# Nanobody design against bacterial RNA polymerase sigma-70 factor

Target, bacterial RNA polymerase sigma-70 factor: MRKDPEHKGIIIDESTLKELFNVYSDNLCTFLNYYTHDKQLIEDIIQDVFISLWEERDTINIFYIKTYLYNAARNKVLNSLRDEQNRSLLLERWASRELEKQKARDCINMEEFSSVYQQAINSLPEKCREIFTLSREQNKTYREIAGEKDLSVKTVEAQMSIAIKKVREYILNYYNGKNILPTIIITLAIQFLSLFD

Starting nanobody binder, numbered sequentially: QLQLVESGGGLVQAGGSMRLSCAASGTIINYLMGWHRQAPGKQRELVARIALIFTRYDDSVKGRFTISRDNTKNTVYLQMNSLKVEDTAVYYCAAARDRRASTVEGFDYWGQGTQVTVSS

Co-folded model of the target and the binder:
Amino acid sequence: MRKDPEHKGIIIDESTLKELFNVYSDNLCTFLNYYTHDKQLIEDIIQDVFISLWEERDTINIFYIKTYLYNAARNKVLNSLRDEQNRSLLLERWASRELEKQKARDCINMEEFSSVYQQAINSLPEKCREIFTLSREQNKTYREIAGEKDLSVKTVEAQMSIAIKKVREYILNYYNGKNILPTIIITLAIQFLSLFD
Amino acid sequence: QLQLVESGGGLVQAGGSMRLSCAASGTIINYLMGWHRQAPGKQRELVARIALIFTRYDDSVKGRFTISRDNTKNTVYLQMNSLKVEDTAVYYCAAARDRRASTVEGFDYWGQGTQVTVSS
Repeated sequence: MRKDPEHKGIIIDESTLKELFNVYSDNLCTFLNYYTHDKQLIEDIIQDVFISLWEERDTINIFYIKTYLYNAARNKVLNSLRDEQNRSLLLERWASRELEKQKARDCINMEEFSSVYQQAINSLPEKCREIFTLSREQNKTYREIAGEKDLSVKTVEAQMSIAIKKVREYILNYYNGKNILPTIIITLAIQFLSLFD
Repeated sequence: QLQLVESGGGLVQAGGSMRLSCAASGTIINYLMGWHRQAPGKQRELVARIALIFTRYDDSVKGRFTISRDNTKNTVYLQMNSLKVEDTAVYYCAAARDRRASTVEGFDYWGQGTQVTVSS
């Protein structure tokens, strides 16, 4: 979903679609194998899922992309197998549990990202944090900060470099293991917070 | 109405290569684009198709032909390598509004065709 400027979301373009396919296609294939072993059907469903993602890209919240992809795959395979009602209920229950686990891990929203950013700032050493805040949130030049803090411009530059590195590492570490592409996290930081060089 | 104009056809020796181009009158990223061919006395057949990042080829050309597109030029290409006499046909560019179309009947817009002749 393309967000209005107030939400500052990620725009899904062809490059983003390719990245999502590369990340999720094997996992979707494994998921679909609980419903069918027909390799051609699985390939067709995966392609159809990404075509649907593209068609609906202006209405989809990218932060819930896993949930979208797995729900779409499940719905399409069930529609394709409508006449095969002898499928084990145990397999469907297992696949439903796997879908819920993926949905629980599929969450970046701007409120959460903003909170993580503030946590990263608050984790900085006090001097580093003061200089970072003056620069990034009060829009002071390094020369103005140097004068205000009775520091050299080079010292302000060094402290800002340390602060930017620590904030970046904090955010990337927070999202580590959340099944979210570092590219998407970096794009959010660049587009909305001017965090990375 | 999307208009399609093919170019690049001609005569080529077996084993040679040729690149066909299809210029579209409008934006093509949202269409399924395809190359079809029709040999004399035969039915029109889908040779290659591209929808977004996905391509598919008829088994007879797989590994030899490559479909691609340039969305900024609204142009689709068919690179044909290792050409065989059996590849002789009129080649048509086509577009479908339904990106899931799989048959000739699913394509809504057609070019006039370009002749490809492969001599032995």

All structures and binding effects here are computed predictions, not experimental measurements.

## 1. Asn30Asp and Arg56Lys

In the starting binder, Asn30 of CDR1 hydrogen-bonds to target Trp54, and Arg56 of CDR2 forms a salt bridge with target Asp44. The changes are predicted to be tolerated without gain, so the starting design stays. Asp30 keeps the hydrogen bond and Lys56 the salt bridge, probably explaining the tie, while binder Ile29 gains contact with target Glu14.

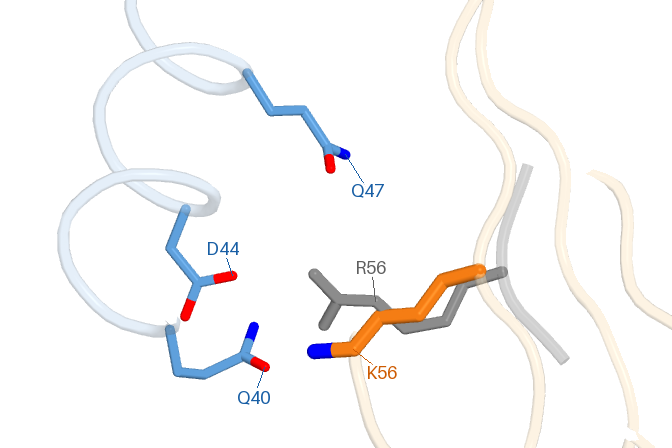
Arg56Lys near target Gln40, Asp44 and Gln47, with the old side chain gray, the new one orange and target residues blue. Dashes in these pictures mark polar contacts in a single prediction; only those that persist from model to model count as bonds in the text.

## 2. Phe54Tyr and Arg100Pro

Binder Phe54 (CDR2) rests against target Phe21, Gln47 and Phe50. Binder Arg100 (CDR3) pairs with target Asp48 and Glu55, hydrogen-bonds to Ser52 and touches Ile51. Computed binding goes down sharply, and no reliable complex emerges. The added hydroxyl may suit the aromatic patch poorly, and proline cannot reproduce arginine's polar contacts.

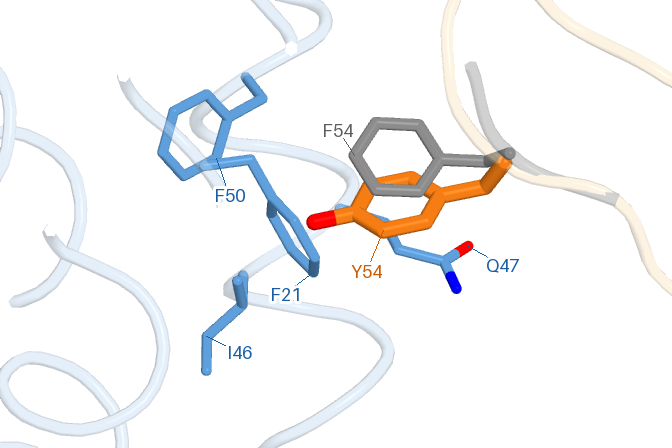
Phe54Tyr overlaid on the earlier pose, with target Phe21, Gln47 and Phe50.

## 3. Leu52Phe and Arg99Gly

Binder Leu52 (CDR2) sits against target Leu17, Ile51 and Trp54, while binder Arg99 (CDR3) touches target Ile51 and pairs with Glu55. The mutant scores far below the starting design, and its placement is uncertain. Phenylalanine may crowd leucine's site, and glycine leaves no side chain to cover Ile51.

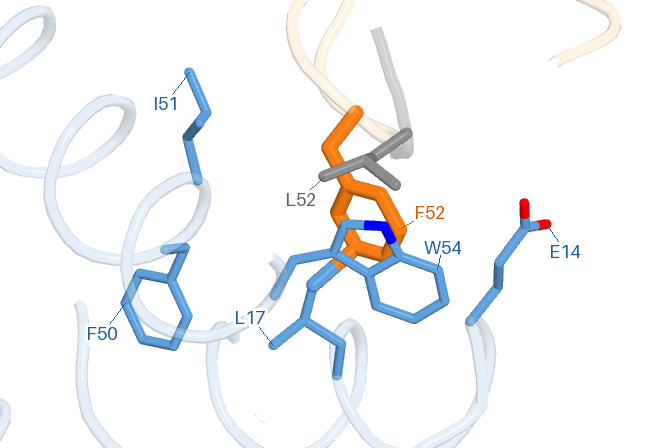
Leu52Phe among target Leu17, Ile51 and Trp54.

## 4. Ile53Arg and Arg99Tyr

Binder Ile53 (CDR2) lies against target Leu17, Lys18 and Phe21; binder Arg99 meets target Ile51 and Glu55. Predicted affinity decreases steeply, with no dependable structure. Arginine would bring positive charge to a largely nonpolar patch beside Lys18, a plausible but unisolated cause.

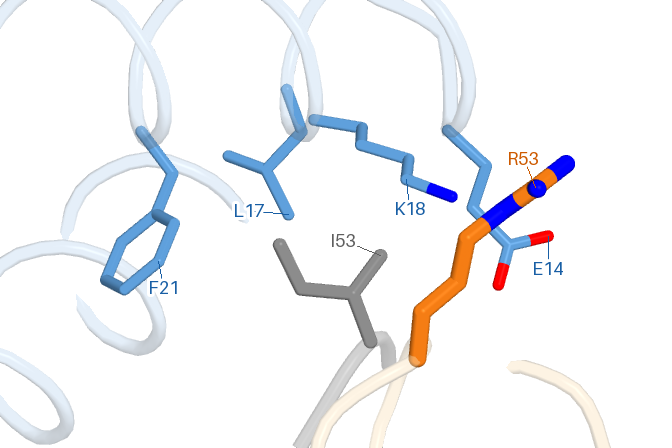
Ile53Arg overlaid on the earlier pose, with target Leu17, Lys18 and Phe21.

## 5. Phe54Asn and Arg99Leu

These changes replace the binder's ring against target Phe21 and Phe50 and its arginine beside target Ile51 and Glu55. The pair is predicted to diminish binding, and the new contacts are unresolved. Small, polar asparagine is probably a poor substitute among aromatic neighbors.

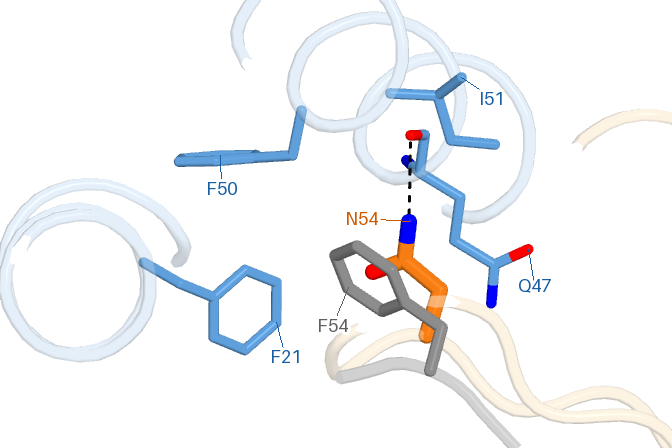
Phe54Asn with target Phe21, Gln47, Phe50 and Ile51.

## 6. Arg99Asn and Arg100Ser

Both CDR3 arginines touch target Ile51 and pair with Glu55, and binder Arg100 also pairs with target Asp48. The mutant is predicted to be severely damaging and cannot be placed reliably. Two short, neutral side chains likely sacrifice both nonpolar contact and attraction to this acidic helix.

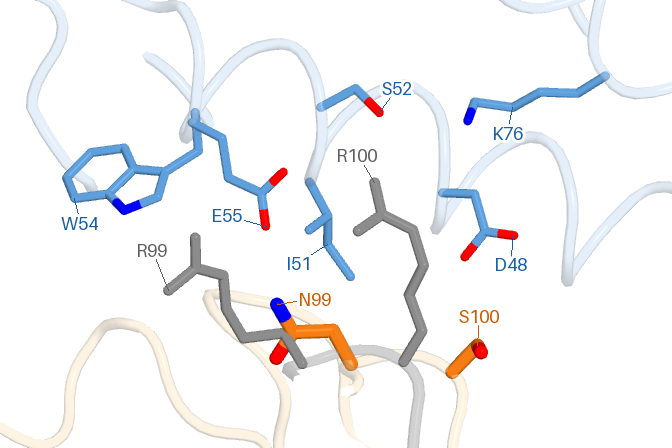
Arg99Asn and Arg100Ser facing target Asp48, Ile51, Ser52 and Glu55.

## 7. Phe54Leu and Arg99Gly

Binder Phe54 contacts target Phe21, Gln47 and Phe50, and binder Arg99 contacts target Ile51 and Glu55. Computed binding goes far down, leaving the geometry in doubt. Leucine is hydrophobic but may lack the needed ring surface, while glycine may loosen CDR3.

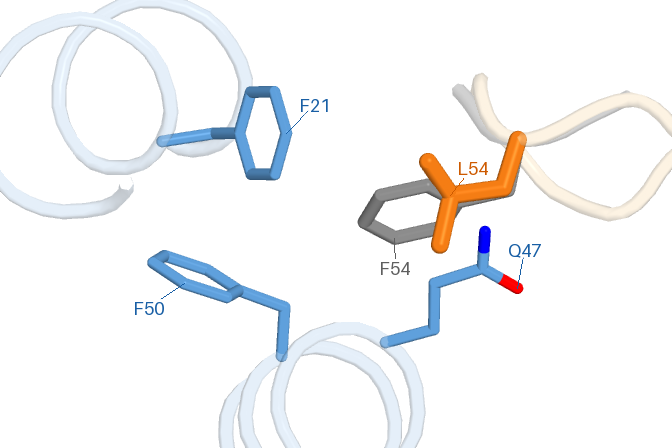
Phe54Leu overlaid on the earlier pose, with target Phe21, Gln47 and Phe50.

## 8. Leu52Tyr and Phe54Leu

Together, these CDR2 residues cover target Leu17, Phe21, Gln47, Phe50, Ile51 and Trp54. The mutant scores far below the starting design and yields no trustworthy arrangement. Enlarging one side chain while shrinking the other may spoil the loop's fit.

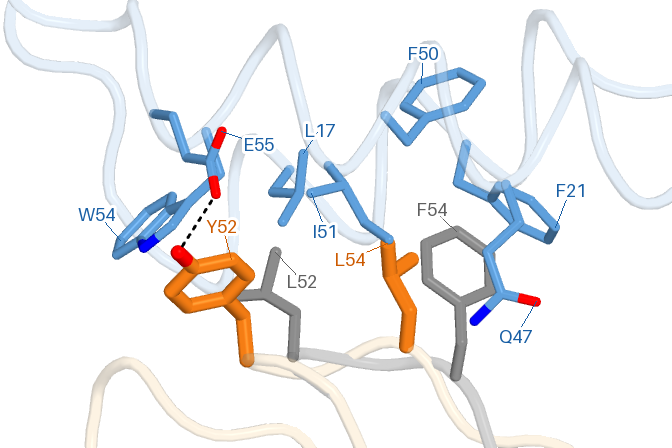
Leu52Tyr and Phe54Leu with target Leu17, Phe21, Phe50 and Trp54.

## 9. Asn30Trp and Arg99Tyr

Aromatic residues replace binder Asn30, hydrogen-bonded to target Trp54, and binder Arg99, paired with target Glu55. Predicted affinity is essentially unchanged, and the starting design stays.

Trp30 leans on target Arg57, while Tyr99 lies against target Ile51, Trp54 and Glu55 and hydrogen-bonds to Trp54. Binder Ile29 gains contact with target Glu14, and binder Ile53 loses target Leu17. The salt bridge from position 99 thus appears replaceable, perhaps because new packing compensates.

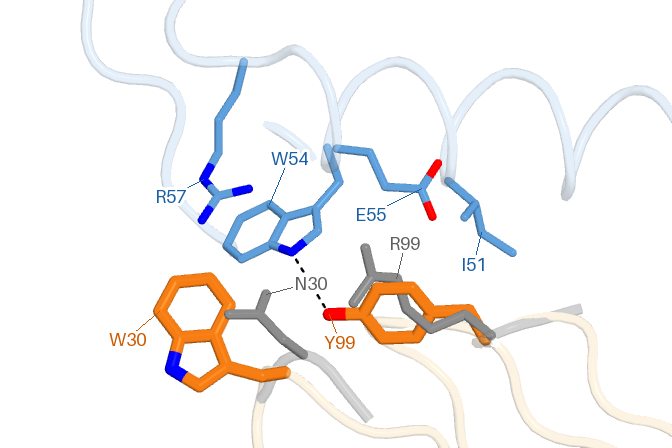
Asn30Trp and Arg99Tyr with target Ile51, Trp54, Glu55 and Arg57.

## 10. Leu32Ala and Ile53Phe

Binder Leu32 (CDR1) has no consistent target contact, whereas binder Ile53 touches target Leu17, Lys18 and Phe21. The pair is predicted to be advantageous, and this mutant becomes the best design so far.

Phe53 keeps the same partners, Ala32 still makes no lasting contact, and binder Arg49 gains a hydrogen bond to target Gln47. The ring may fill the patch more fully, or alanine may let nearby side chains settle; their contributions cannot be separated.

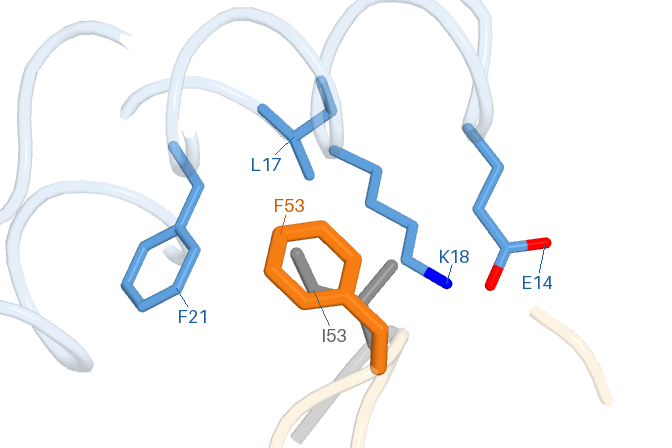
Ile53Phe beside target Glu14, Leu17, Lys18 and Phe21.

## 11. Arg49Gly and Phe54Ile

Binder Arg49 (CDR2) now hydrogen-bonds to target Gln47, which binder Phe54 touches along with target Phe21 and Phe50. The mutant scores far below the best design so far, with no clear docking position. Glycine cannot supply that side-chain bond, and branched isoleucine probably fits less well than a flat ring.

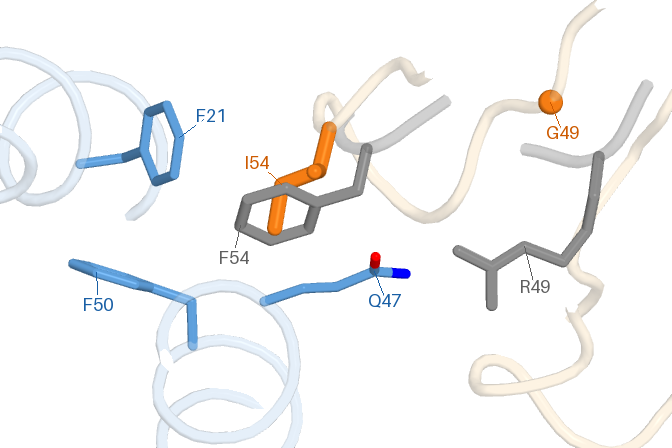
Arg49Gly and Phe54Ile with target Phe21, Gln47 and Phe50.

## 12. Ile29Lys and Leu52Tyr

Binder Ile29 (CDR1) touches target Glu14 and Trp54; binder Leu52 touches target Leu17, Ile51 and Trp54. Predicted affinity decreases greatly, and the contacts are uncertain. Every mutant with a ring at position 52 fares poorly, suggesting limited room, although lysine may also disturb packing.

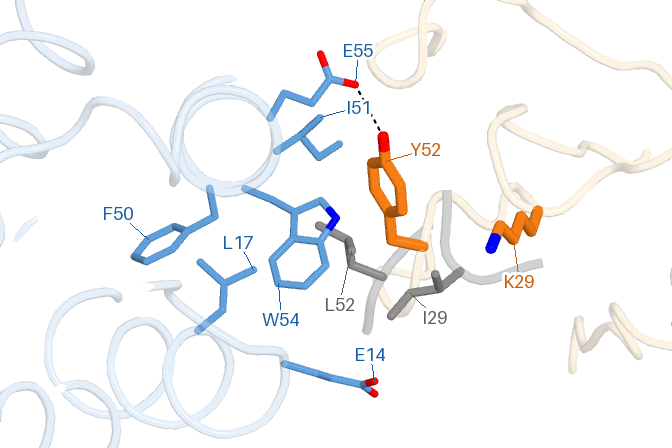
Ile29Lys and Leu52Tyr near target Glu14, Leu17, Ile51 and Trp54.

## 13. Asn30Asp and Arg99Leu

Binder Asn30 hydrogen-bonds to target Trp54, while binder Arg99 now touches target Ile51 and Trp54 and pairs with Glu55. The changes are predicted to boost binding greatly, and both join Ala32 and Phe53 in the best design so far.

Asp30 keeps the hydrogen bond and adds a salt bridge to target Arg57. Leu99 retains contact with target Ile51, and the backbone of binder Phe53 gains a hydrogen bond to target Glu14. The new charge pair and a nonpolar partner for Ile51 may both help. Each change appears earlier in a different pairing without gain, so neither earns sole credit.

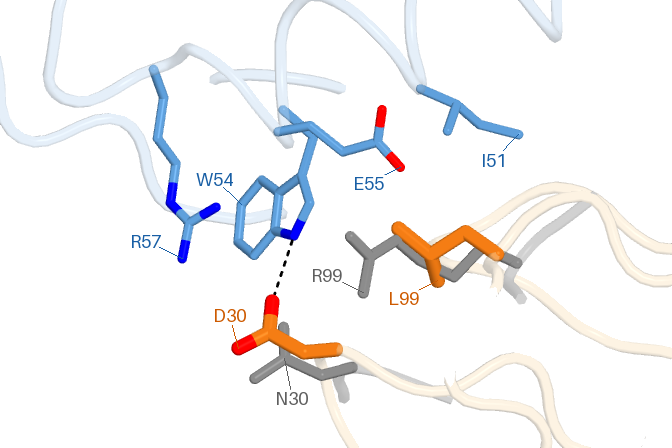
Asn30Asp and Arg99Leu with target Ile51, Trp54, Glu55 and Arg57.

## 14. Arg56Trp and Arg100Pro

Binder Arg56 pairs with target Asp44, and binder Arg100 with target Asp48 and Glu55. Computed binding goes down heavily, without a credible model of the complex. Removing both charges probably leaves this acidic helix unmatched, and proline may also distort CDR3.

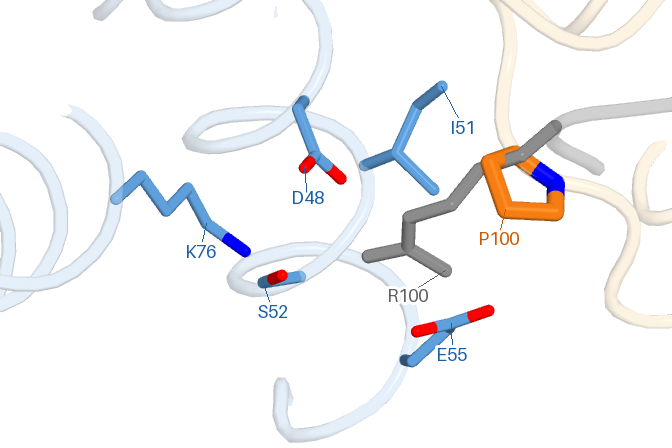
Arg100Pro overlaid on the earlier pose, with target Asp48, Ser52 and Glu55.

## 15. Ile29Tyr and Phe53Tyr

Binder Ile29 touches target Glu14 and Trp54, and the ring of binder Phe53 covers target Leu17, Lys18 and Phe21. The pair is predicted to be highly damaging.

Tyr29 keeps only Trp54. Tyr53 hydrogen-bonds to the Glu14 backbone and touches Glu14 and Lys18, but loses Leu17 and Phe21. Its hydroxyl may draw the ring off the hydrophobic patch, though the change at position 29 could also contribute.

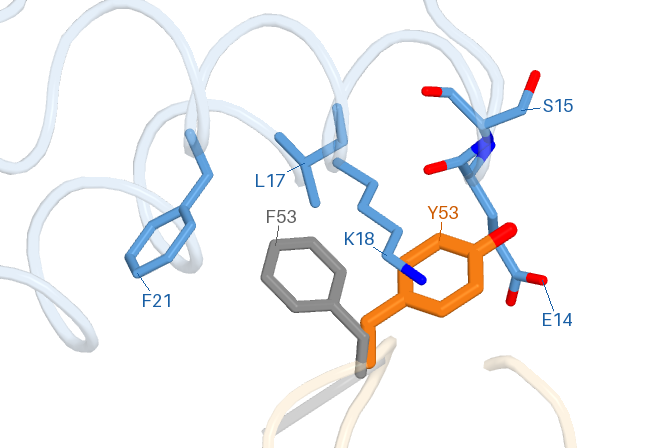
Phe53Tyr beside target Glu14, Leu17, Lys18 and Phe21.

## 16. Phe54Leu and Arg100Tyr

Binder Phe54 meets target Phe21, Gln47 and Phe50, while binder Arg100 bridges target Asp48 and Glu55. The mutant scores far below the best design so far.

Leu54 trades target Phe50 for Ile51. Tyr100 hydrogen-bonds to target Ser52 and Glu55 but forms no salt bridges. Binder Leu52 shifts from target Leu17 and Ile51 toward Glu14, and binder Asp30 loses its bridge to target Arg57. A new backbone hydrogen bond from binder Thr55 to target Gln47 apparently cannot offset these scattered losses.

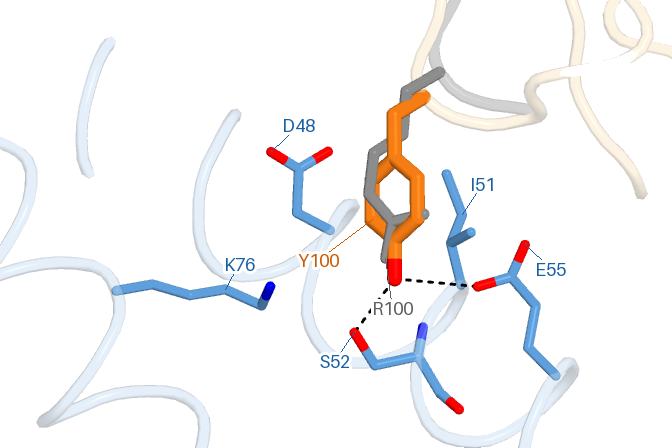
Arg100Tyr with target Asp48, Ile51, Ser52 and Glu55.

## 17. Leu52Ala and Phe53Arg

These CDR2 neighbors together cover target Leu17, Lys18, Phe21, Ile51 and Trp54. The changes are predicted to diminish binding severely, and the binder's position is unresolved. Alanine likely leaves a gap, while arginine again brings charge near Lys18.

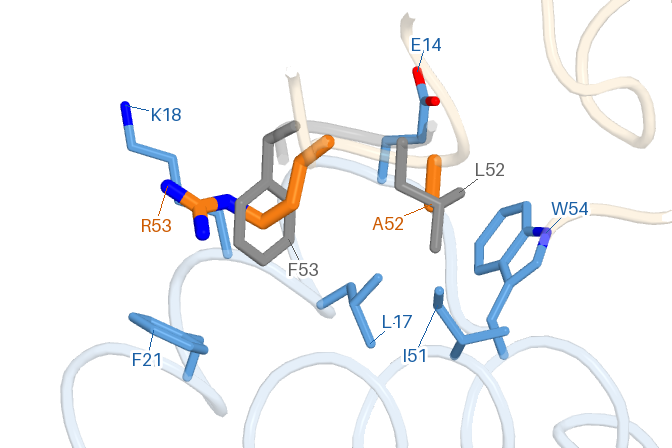
Leu52Ala and Phe53Arg with target Leu17, Lys18, Phe21, Ile51 and Trp54.

## 18. Phe53Leu and Arg100Tyr

Binder Phe53 rests on target Leu17, Lys18 and Phe21, and binder Arg100 engages target Asp48, Ile51, Ser52 and Glu55. Predicted affinity decreases sharply, with no dependable contacts to inspect. Losing arginine's salt bridges is a likely cause, possibly compounded by leucine's smaller surface.

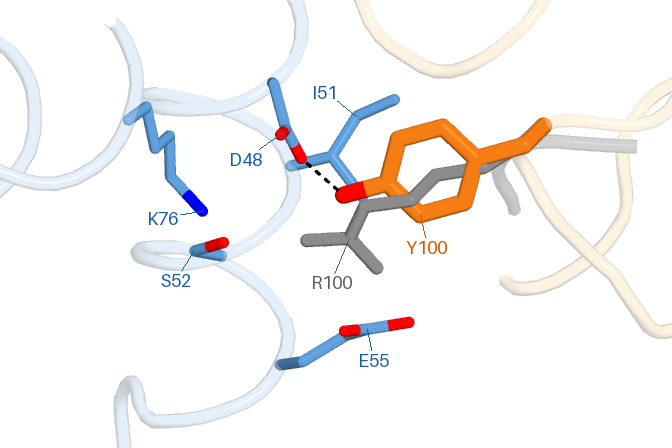
Arg100Tyr near target Asp48, Ser52, Glu55 and Lys76.

## What the predictions favor

The best design overall is mutant 13, which carries Asn30Asp, Leu32Ala, Ile53Phe and Arg99Leu. It scores far above the starting design, with a confidently modelled interface.

Final sequence: QLQLVESGGGLVQAGGSMRLSCAASGTIIDYAMGWHRQAPGKQRELVARIALFFTRYDDSVKGRFTISRDNTKNTVYLQMNSLKVEDTAVYYCAAARDLRASTVEGFDYWGQGTQVTVSS

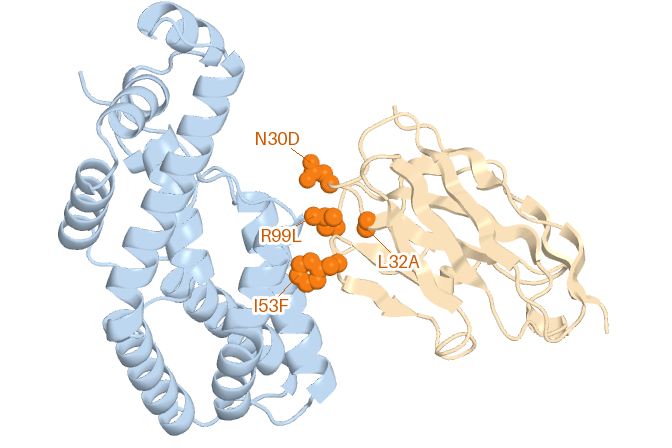
The final complex, with the target pale blue, the binder pale orange and changed side chains as orange spheres.

The predictions favor a hydrophobic CDR2 over target Leu17, Phe21, Phe50, Ile51 and Trp54, with leucine at binder position 52 and phenylalanine at 53 and 54. Binder Ile29 and Leu99 extend this nonpolar cover, and position 99 need not be charged.

Around that core, they favor complementary charges: binder Arg100 against target Asp48 and Glu55, despite nearby target Lys76; arginine or lysine at binder position 56 against target Asp44; and binder Asp30 against target Arg57. The binder's framework residues Arg69 and Asn71 hold target Glu14 but remain untested.

The predictions disfavor aromatic residues or alanine at binder position 52, arginine or tyrosine at 53, glycine at 99, and every tested replacement of Phe54 or Arg100. Because all changes come in pairs, these preferences for single positions are inferences.